Editing a nanobody against a nuclear transport factor 2 family protein

The starting design is a nanobody (VHH) that sits against the N-terminal loop and adjoining helix of its target, a nuclear transport factor 2 family protein from Priestia megaterium. All structures and binding changes here come from computer prediction, not from laboratory measurement.

Target sequence: MNYLPLSIGGFFQFANDNNYKNFMGVFTKDAYVFDEKKKIKGIEAIEKWSENAIFNPNVKFKIKNYTEQGDRITVTVEVDGDFDKTDLPSPLLIDHRFKLRSGKIEELICSETKHITS

Starting nanobody: QVQLQESGGGLVAAGGSLRLSCAASGNSLKLYNIGWYRQAPGKERELVASILFFDMTNYADSVKGRFTISRDNAKNTVYLAMASLKPEDTAVYYCAAQELDVDNDDVNNEANYDYWGQGTQVTVSS

Predicted complex (target, then binder):
Amino acid sequence: MNYLPLSIGGFFQFANDNNYKNFMGVFTKDAYVFDEKKKIKGIEAIEKWSENAIFNPNVKFKIKNYTEQGDRITVTVEVDGDFDKTDLPSPLLIDHRFKLRSGKIEELICSETKHITS
Amino acid sequence: QVQLQESGGGLVAAGGSLRLSCAASGNSLKLYNIGWYRQAPGKERELVASILFFDMTNYADSVKGRFTISRDNAKNTVYLAMASLKPEDTAVYYCAAQELDVDNDDVNNEANYDYWGQGTQVTVSS
Repeated sequence: MNYLPLSIGGFFQFANDNNYKNFMGVFTKDAYVFDEKKKIKGIEAIEKWSENAIFNPNVKFKIKNYTEQGDRITVTVEVDGDFDKTDLPSPLLIDHRFKLRSGKIEELICSETKHITS
Repeated sequence: QVQLQESGGGLVAAGGSLRLSCAASGNSLKLYNIGWYRQAPGKERELVASILFFDMTNYADSVKGRFTISRDNAKNTVYLAMASLKPEDTAVYYCAAQELDVDNDDVNNEANYDYWGQGTQVTVSS
């Protein structure tokens, strides 16, 4: 069986369920997120980032595929939510590249997935 | 703590179908990984199918394509739909639950399943 680690599955599932407490539980204390050219380091900063990037705009994720390369797992998700979609691809696909430490997320890099849209 | 109760077992002819149910009480299954195990007489208990708390599923090779595990959180129930049954599928089927631990990815290890039902007998006649 090929499974996503539980912390990675939890990242998306807890976000979709608005489960704020368990969402933060998927990260290490010193975790780092890189999103929109901004480095977000530590649990307090990541919590604020998640409020602004995920929970306040009611973002929902649908996992499309994932690949493993070395010690990293890249998950491609379809993203929808309460944000301005003018000039965005449809569907909007975002790559989330994870590195884990001891089963929790140590590093997350978000980037827009290349694809051909109509 | 959660209590599990299986139902839906019985006698069925080869090629037939059954749907097992695992109803939970005492706690929501939403933050649990759930497995269906089976034990034939004289054999070790084996994992048949599992569903993780984020709905990713796994199947033993011997049942892949014939069995489907699913979850209904509104009914706090997990199902095992069994089709194309063979005499080799004859066993006591157990529902088991593992409380979520996000940093323990050994999810198919029987030892990590702390909550078990009493089992339901499935007998497939030739």

Numbering runs sequentially along each chain, not by an antibody scheme. The binder's CDR2 lays Phe53 and Phe54 against the helix, while Met56 and Asn58 meet the target's N-terminal loop. Leu31 in CDR1 and Leu100 in CDR3 share target Phe14, and the rest of CDR3 reaches target Tyr3, Pro5, Leu6, Ser7, Gly103 and Lys104. Each variant carries one edit to the binder and is compared with the parent, the best design so far.

1. How does the Phe53Met variant bind compared with the parent? It is predicted to bind far more weakly. In the parent, this CDR2 ring covers target Leu6, Gly10, Gln13 and Phe14; with methionine, no reliable complex emerges. Glycine leaves a shallow patch on a helix, which a flat ring probably fills better than a flexible chain.

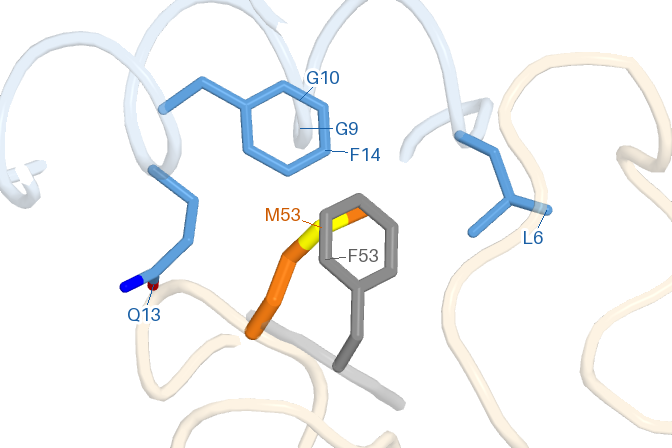
Phe53Met near target Leu6, Gly10, Gln13 and Phe14, with the old side chain gray, the new one orange and target residues blue. Each close-up shows one of several predicted models, with close polar atoms joined by dashes; the text goes by what most predictions agree on, which may be fewer bonds.

2. Where does the Gln98Leu variant land relative to the parent? Below it, in the prediction. Neither side chain at this CDR3 position keeps a steady hold on the target, and binder Lys30 even gains contact with target Asp17. The contacts do not explain the loss.

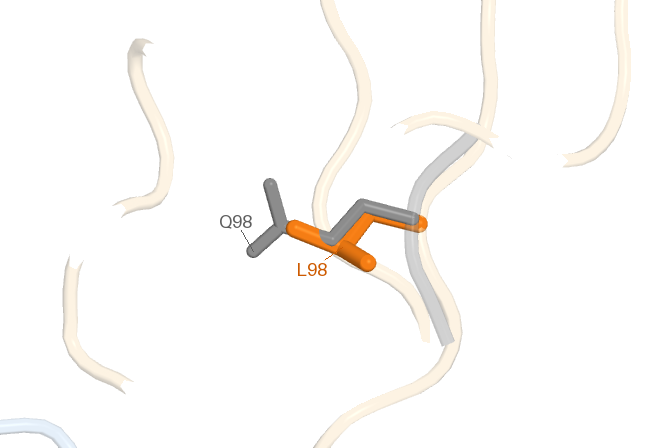
Gln98Leu, with no target residue close enough to be drawn.

3. What is the verdict on Asn108Phe? It is predicted to be neutral. Asparagine in CDR3 only grazes target Met1 and Tyr3, whereas phenylalanine rests against both. The added contact brings no clear benefit, so the parent stays.

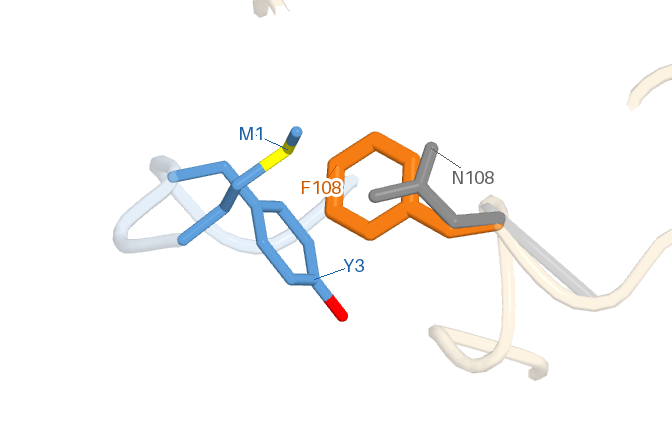
Asn108Phe beside target Met1 and Tyr3.

4. If we make Lys30Ser, do we lose affinity? No, predicted affinity holds about level. The CDR1 lysine only brushes target Asp17, and serine makes no lasting contact. Despite their opposite charges, the lysine and aspartate seem to contribute little. The edit is not kept.

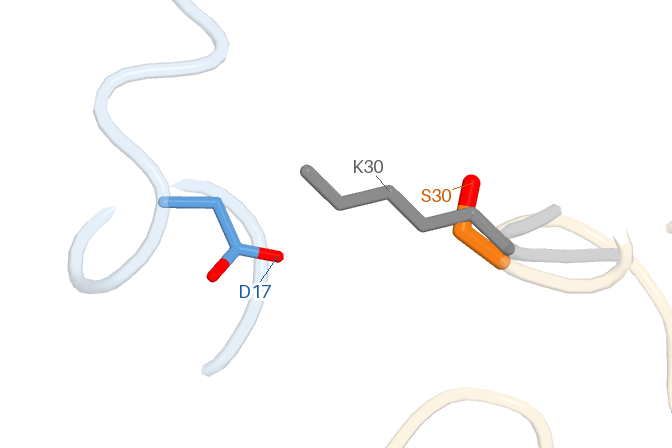
Lys30Ser beside target Asp17.

5. How does the Phe53Leu variant compare with the parent? Its modelled binding is far weaker. The ring's contacts with target Leu6, Gly10, Gln13 and Phe14 give way to an uncertain placement of the whole binder. Leucine is hydrophobic too, so this patch appears to need a ring's breadth as well.

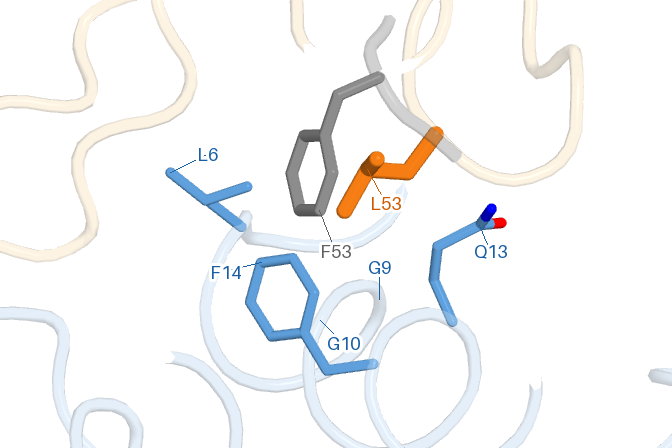
Phe53Leu against target Leu6, Gly10, Gln13 and Phe14.

6. Where does Leu100Pro land? Below the parent in predicted binding. Leucine in CDR3 lies against target Leu6 and Phe14, while proline holds neither. Binder Leu31 also loses target Phe14, and binder Val102 replaces Asp103 against target Lys104 and picks up Leu6. Proline probably both removes a hydrophobic contact and reshapes the loop.

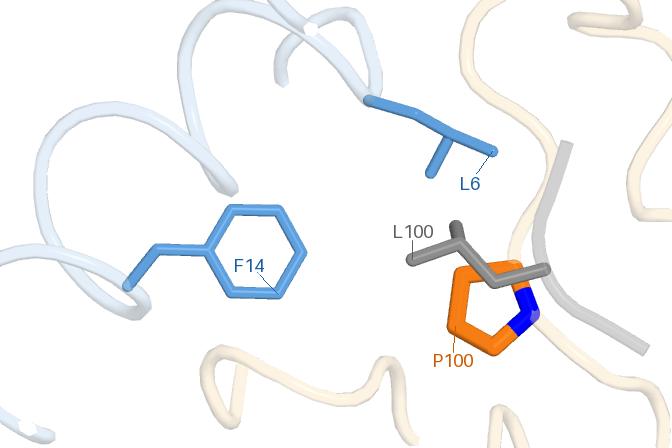
Leu100Pro near target Leu6 and Phe14.

7. What is the verdict on Phe53Thr? The prediction is strongly detrimental, and the binder finds no dependable pose. Small, partly polar threonine is unlikely to span the helix from target Leu6 to Phe14. Like methionine and leucine, it lacks the broad aromatic face this site seems to favor.

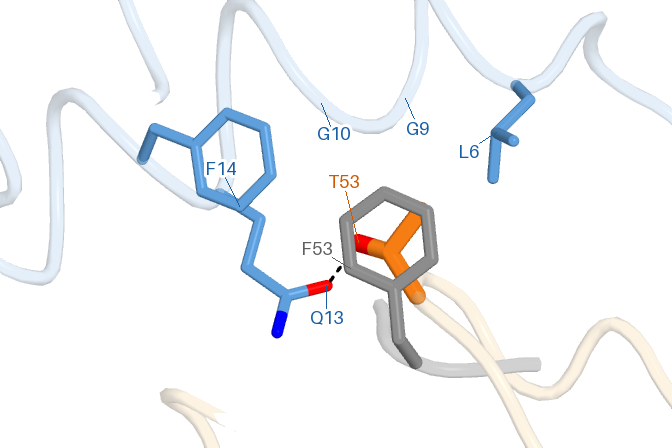
Phe53Thr facing target Leu6, Gly10, Gln13 and Phe14.

8. If we make Phe54Ser, do we lose affinity? Yes, predicted affinity falls sharply. This second CDR2 ring bridges target Leu4 in the loop and Leu6, Gly9 and Gln13 in the helix. With serine, the complex cannot be placed with confidence, probably because so small a side chain leaves that surface uncovered.

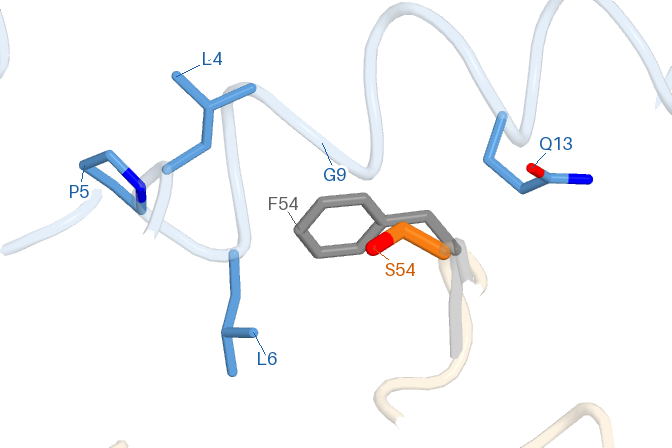
Phe54Ser laid onto the parent's pose, with target Leu4, Leu6, Gly9 and Gln13.

9. How does the Leu31Ile variant bind relative to the parent? More weakly, according to the prediction. The CDR1 leucine rests on target Phe14, but isoleucine only skims target Asn19 and Asn22. Binder Val102 gains Phe14, while binder Leu100 loses target Leu6. Branching closer to the backbone seems to unsettle this hydrophobic cluster.

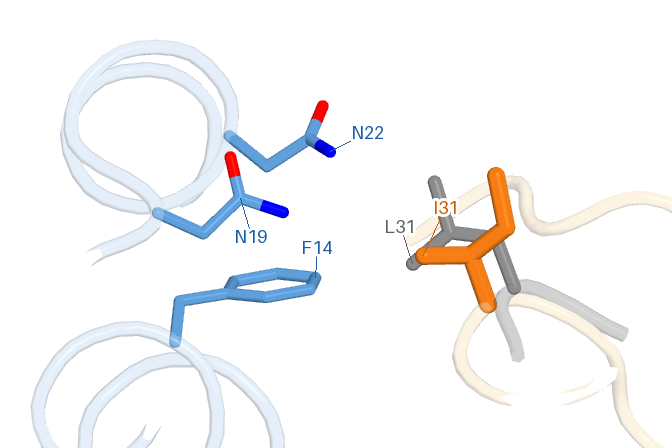
Leu31Ile near target Phe14, Asn19 and Asn22.

10. Where does the Val102Leu variant land? Above the parent in predicted binding. Valine in CDR3 makes a backbone-to-backbone hydrogen bond with target Ser7; leucine instead leans on target Leu6. Binder Asp103 turns its contact with target Lys104 into a salt bridge, binder Asp105 shifts from target Pro5 to Leu6, and binder Lys30 meets target Asp17. The longer side chain plausibly seats the loop better. This variant becomes the parent.

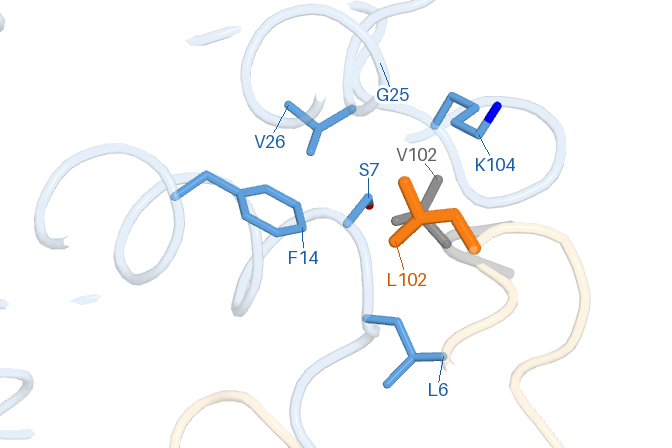
Val102Leu among target Leu6, Ser7, Val26 and Lys104.

11. What is the verdict on Phe54Met? It is detrimental in the prediction. Methionine keeps target Gly9 and Gln13 but gives up Leu4 and Leu6, and binder Lys30 leaves target Asp17. Unlike serine, it preserves a pose, which suggests that bulk does part of the job and the full ring is needed to reach the leucines.

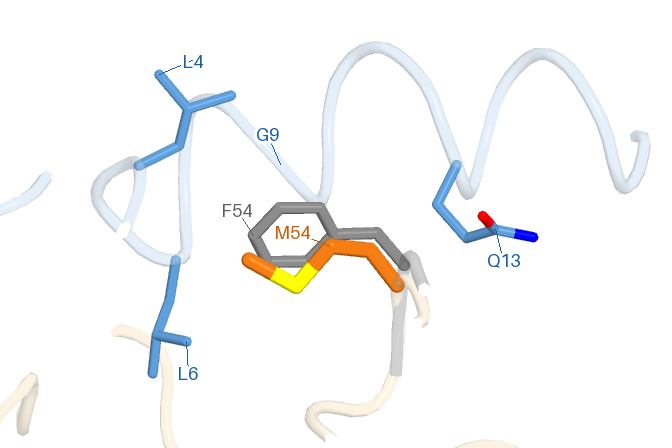
Phe54Met against target Leu4, Leu6, Gly9 and Gln13.

12. If we make Asn33Val, do we lose affinity? Yes, the predicted drop is large. This CDR1 asparagine has only a glancing contact with target Leu6, yet valine leaves no trustworthy pose. So slight a contact does not explain the result; asparagine may support the shape of the binding loops.

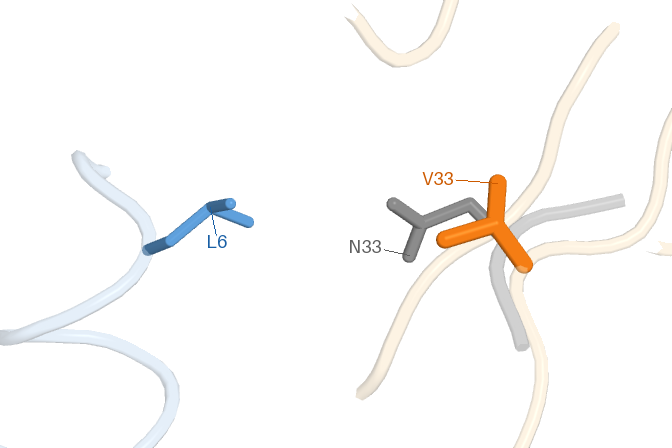
Asn33Val near target Leu6.

13. How does the Asp106Asn variant bind compared with the parent? It is predicted to bind more tightly. The CDR3 aspartate has no stable target contact, and asparagine just grazes target Tyr3. However, binder Asp105 and Val107 gain hydrogen bonds to Tyr3, the latter through the backbone, and binder Asn108 settles on target Met1. Binder Lys30 and Leu31 lose target Asp17 and Phe14, respectively. Removing a charge from this acidic loop may help it lie along the target's N-terminus. The edit joins Val102Leu in the parent.

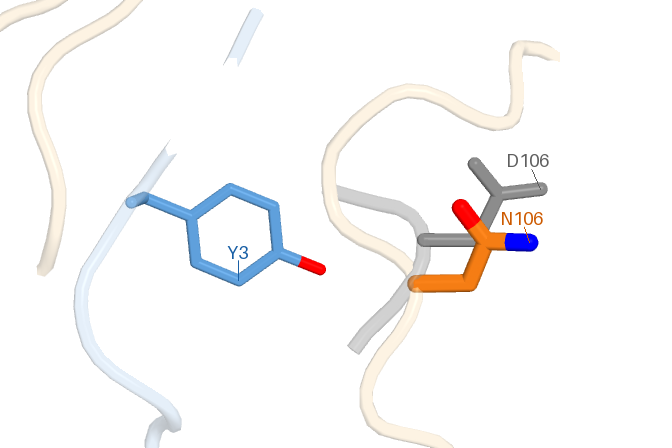
Asp106Asn beside target Tyr3.

14. Where does Leu100Tyr land? Below the parent, as computed. Tyrosine keeps target Phe14 and hydrogen-bonds to target Asn22, but loses Leu6. Binder Leu102 gains target Ser7, while binder Asp103 loses its salt bridge, Asp105 its bond to target Tyr3, and Asn108 its contact with target Met1. Together with the proline result, this suggests that leucine has the shape to fit between target Leu6 and Phe14 without disturbing CDR3.

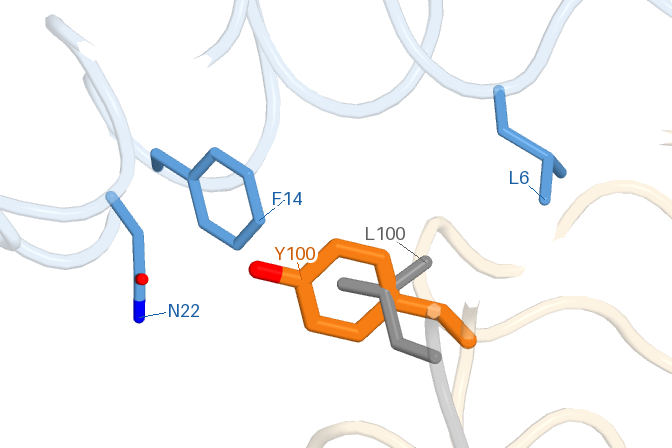
Leu100Tyr among target Leu6, Phe14 and Asn22.

15. What is the verdict on Asn58Leu? The predicted effect is neutral. Asparagine in CDR2 contacts target Met1, and leucine adds Tyr3. Meanwhile, binder Asp105 loses its hydrogen bonds to target Tyr3 and the Leu6 backbone. Gain and loss may cancel, and the parent is unchanged.

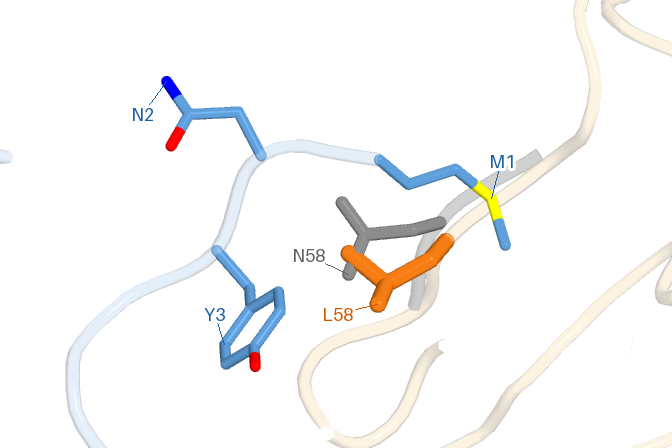
Asn58Leu near target Met1, Asn2 and Tyr3.

16. If we make Asp55Gly, do we lose affinity? Yes, computed affinity falls. Neither residue at this CDR2 position steadily touches the target. Binder Leu31 regains target Phe14 and binder Asp105 loses its bond to target Tyr3, but the previous variant lost that bond without a net penalty. The contacts leave the cause unclear; glycine may loosen the turn that presents binder Phe53 and Phe54.

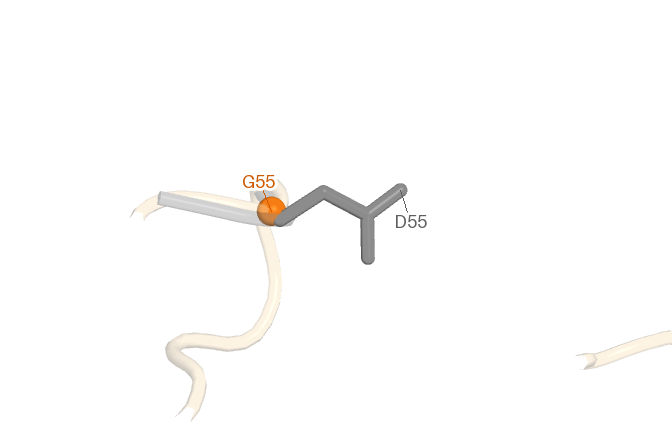
Asp55Gly, with no target residue near enough to appear.

17. How does the Ser50Arg variant bind compared with the parent? More tightly, in the prediction. Serine in CDR2 scarcely reaches target Met1, whereas arginine lies against it. Binder Asp105 and Asn108 now press on target Tyr3, while binder Met56 lets go of it. Arginine forms no salt bridge with the target, so its reach may be what helps. The edit is kept.

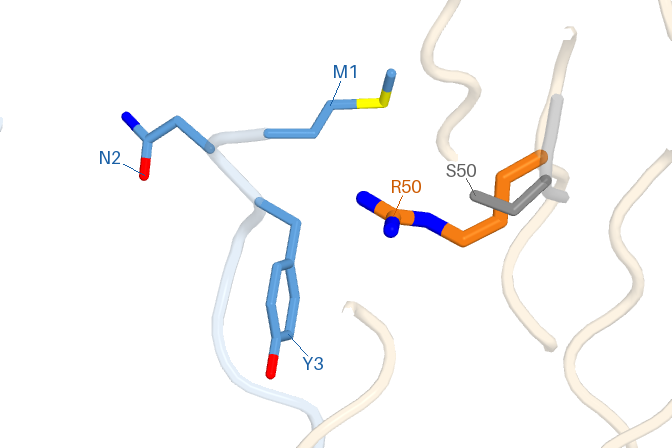
Ser50Arg beside target Met1, Asn2 and Tyr3.

The best design overall carries Ser50Arg, Val102Leu and Asp106Asn. It is predicted to bind far better than the starting design, with a confidently modelled interface.

Final nanobody: QVQLQESGGGLVAAGGSLRLSCAASGNSLKLYNIGWYRQAPGKERELVARILFFDMTNYADSVKGRFTISRDNAKNTVYLAMASLKPEDTAVYYCAAQELDLDNDNVNNEANYDYWGQGTQVTVSS

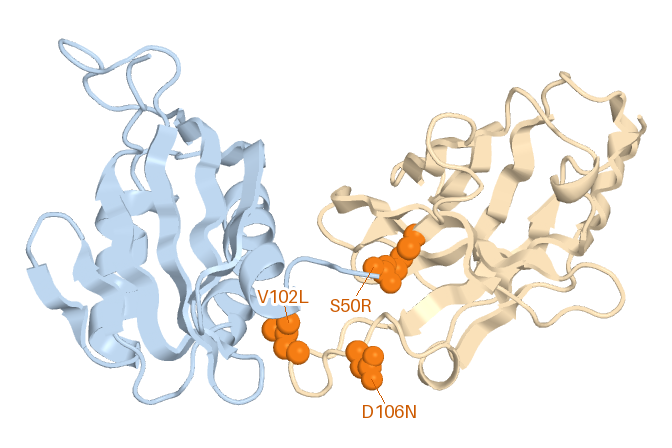
The final complex, with the target pale blue, the binder pale orange and the side chains that differ from the start as orange spheres.

What does this target want from a binder? The predictions favor phenylalanines at binder positions 53 and 54, covering the helix around target Gly9 and Gly10. They favor leucines at binder positions 31, 100 and 102, gathered around target Leu6, Phe14 and Val26. Along the target's N-terminal loop, they favor the long Arg50 against Met1 and an uncharged Asn106, with binder Asp105 and Val107 hydrogen-bonding to Tyr3. Binder Asp103 pairs with target Lys104, although neither it nor those hydrogen-bonding residues are tested by an edit of their own.

The predictions argue against trading either phenylalanine for a smaller, non-aromatic side chain, and against isoleucine at binder position 31 or proline or tyrosine at 100. Binder Asn33, Asp55 and Gln98 are best left alone on this evidence, despite having little or no target contact. Binder positions 30, 58 and 108 tolerate the edits tried, but extra hydrophobic contact at 58 or 108 brings no predicted gain.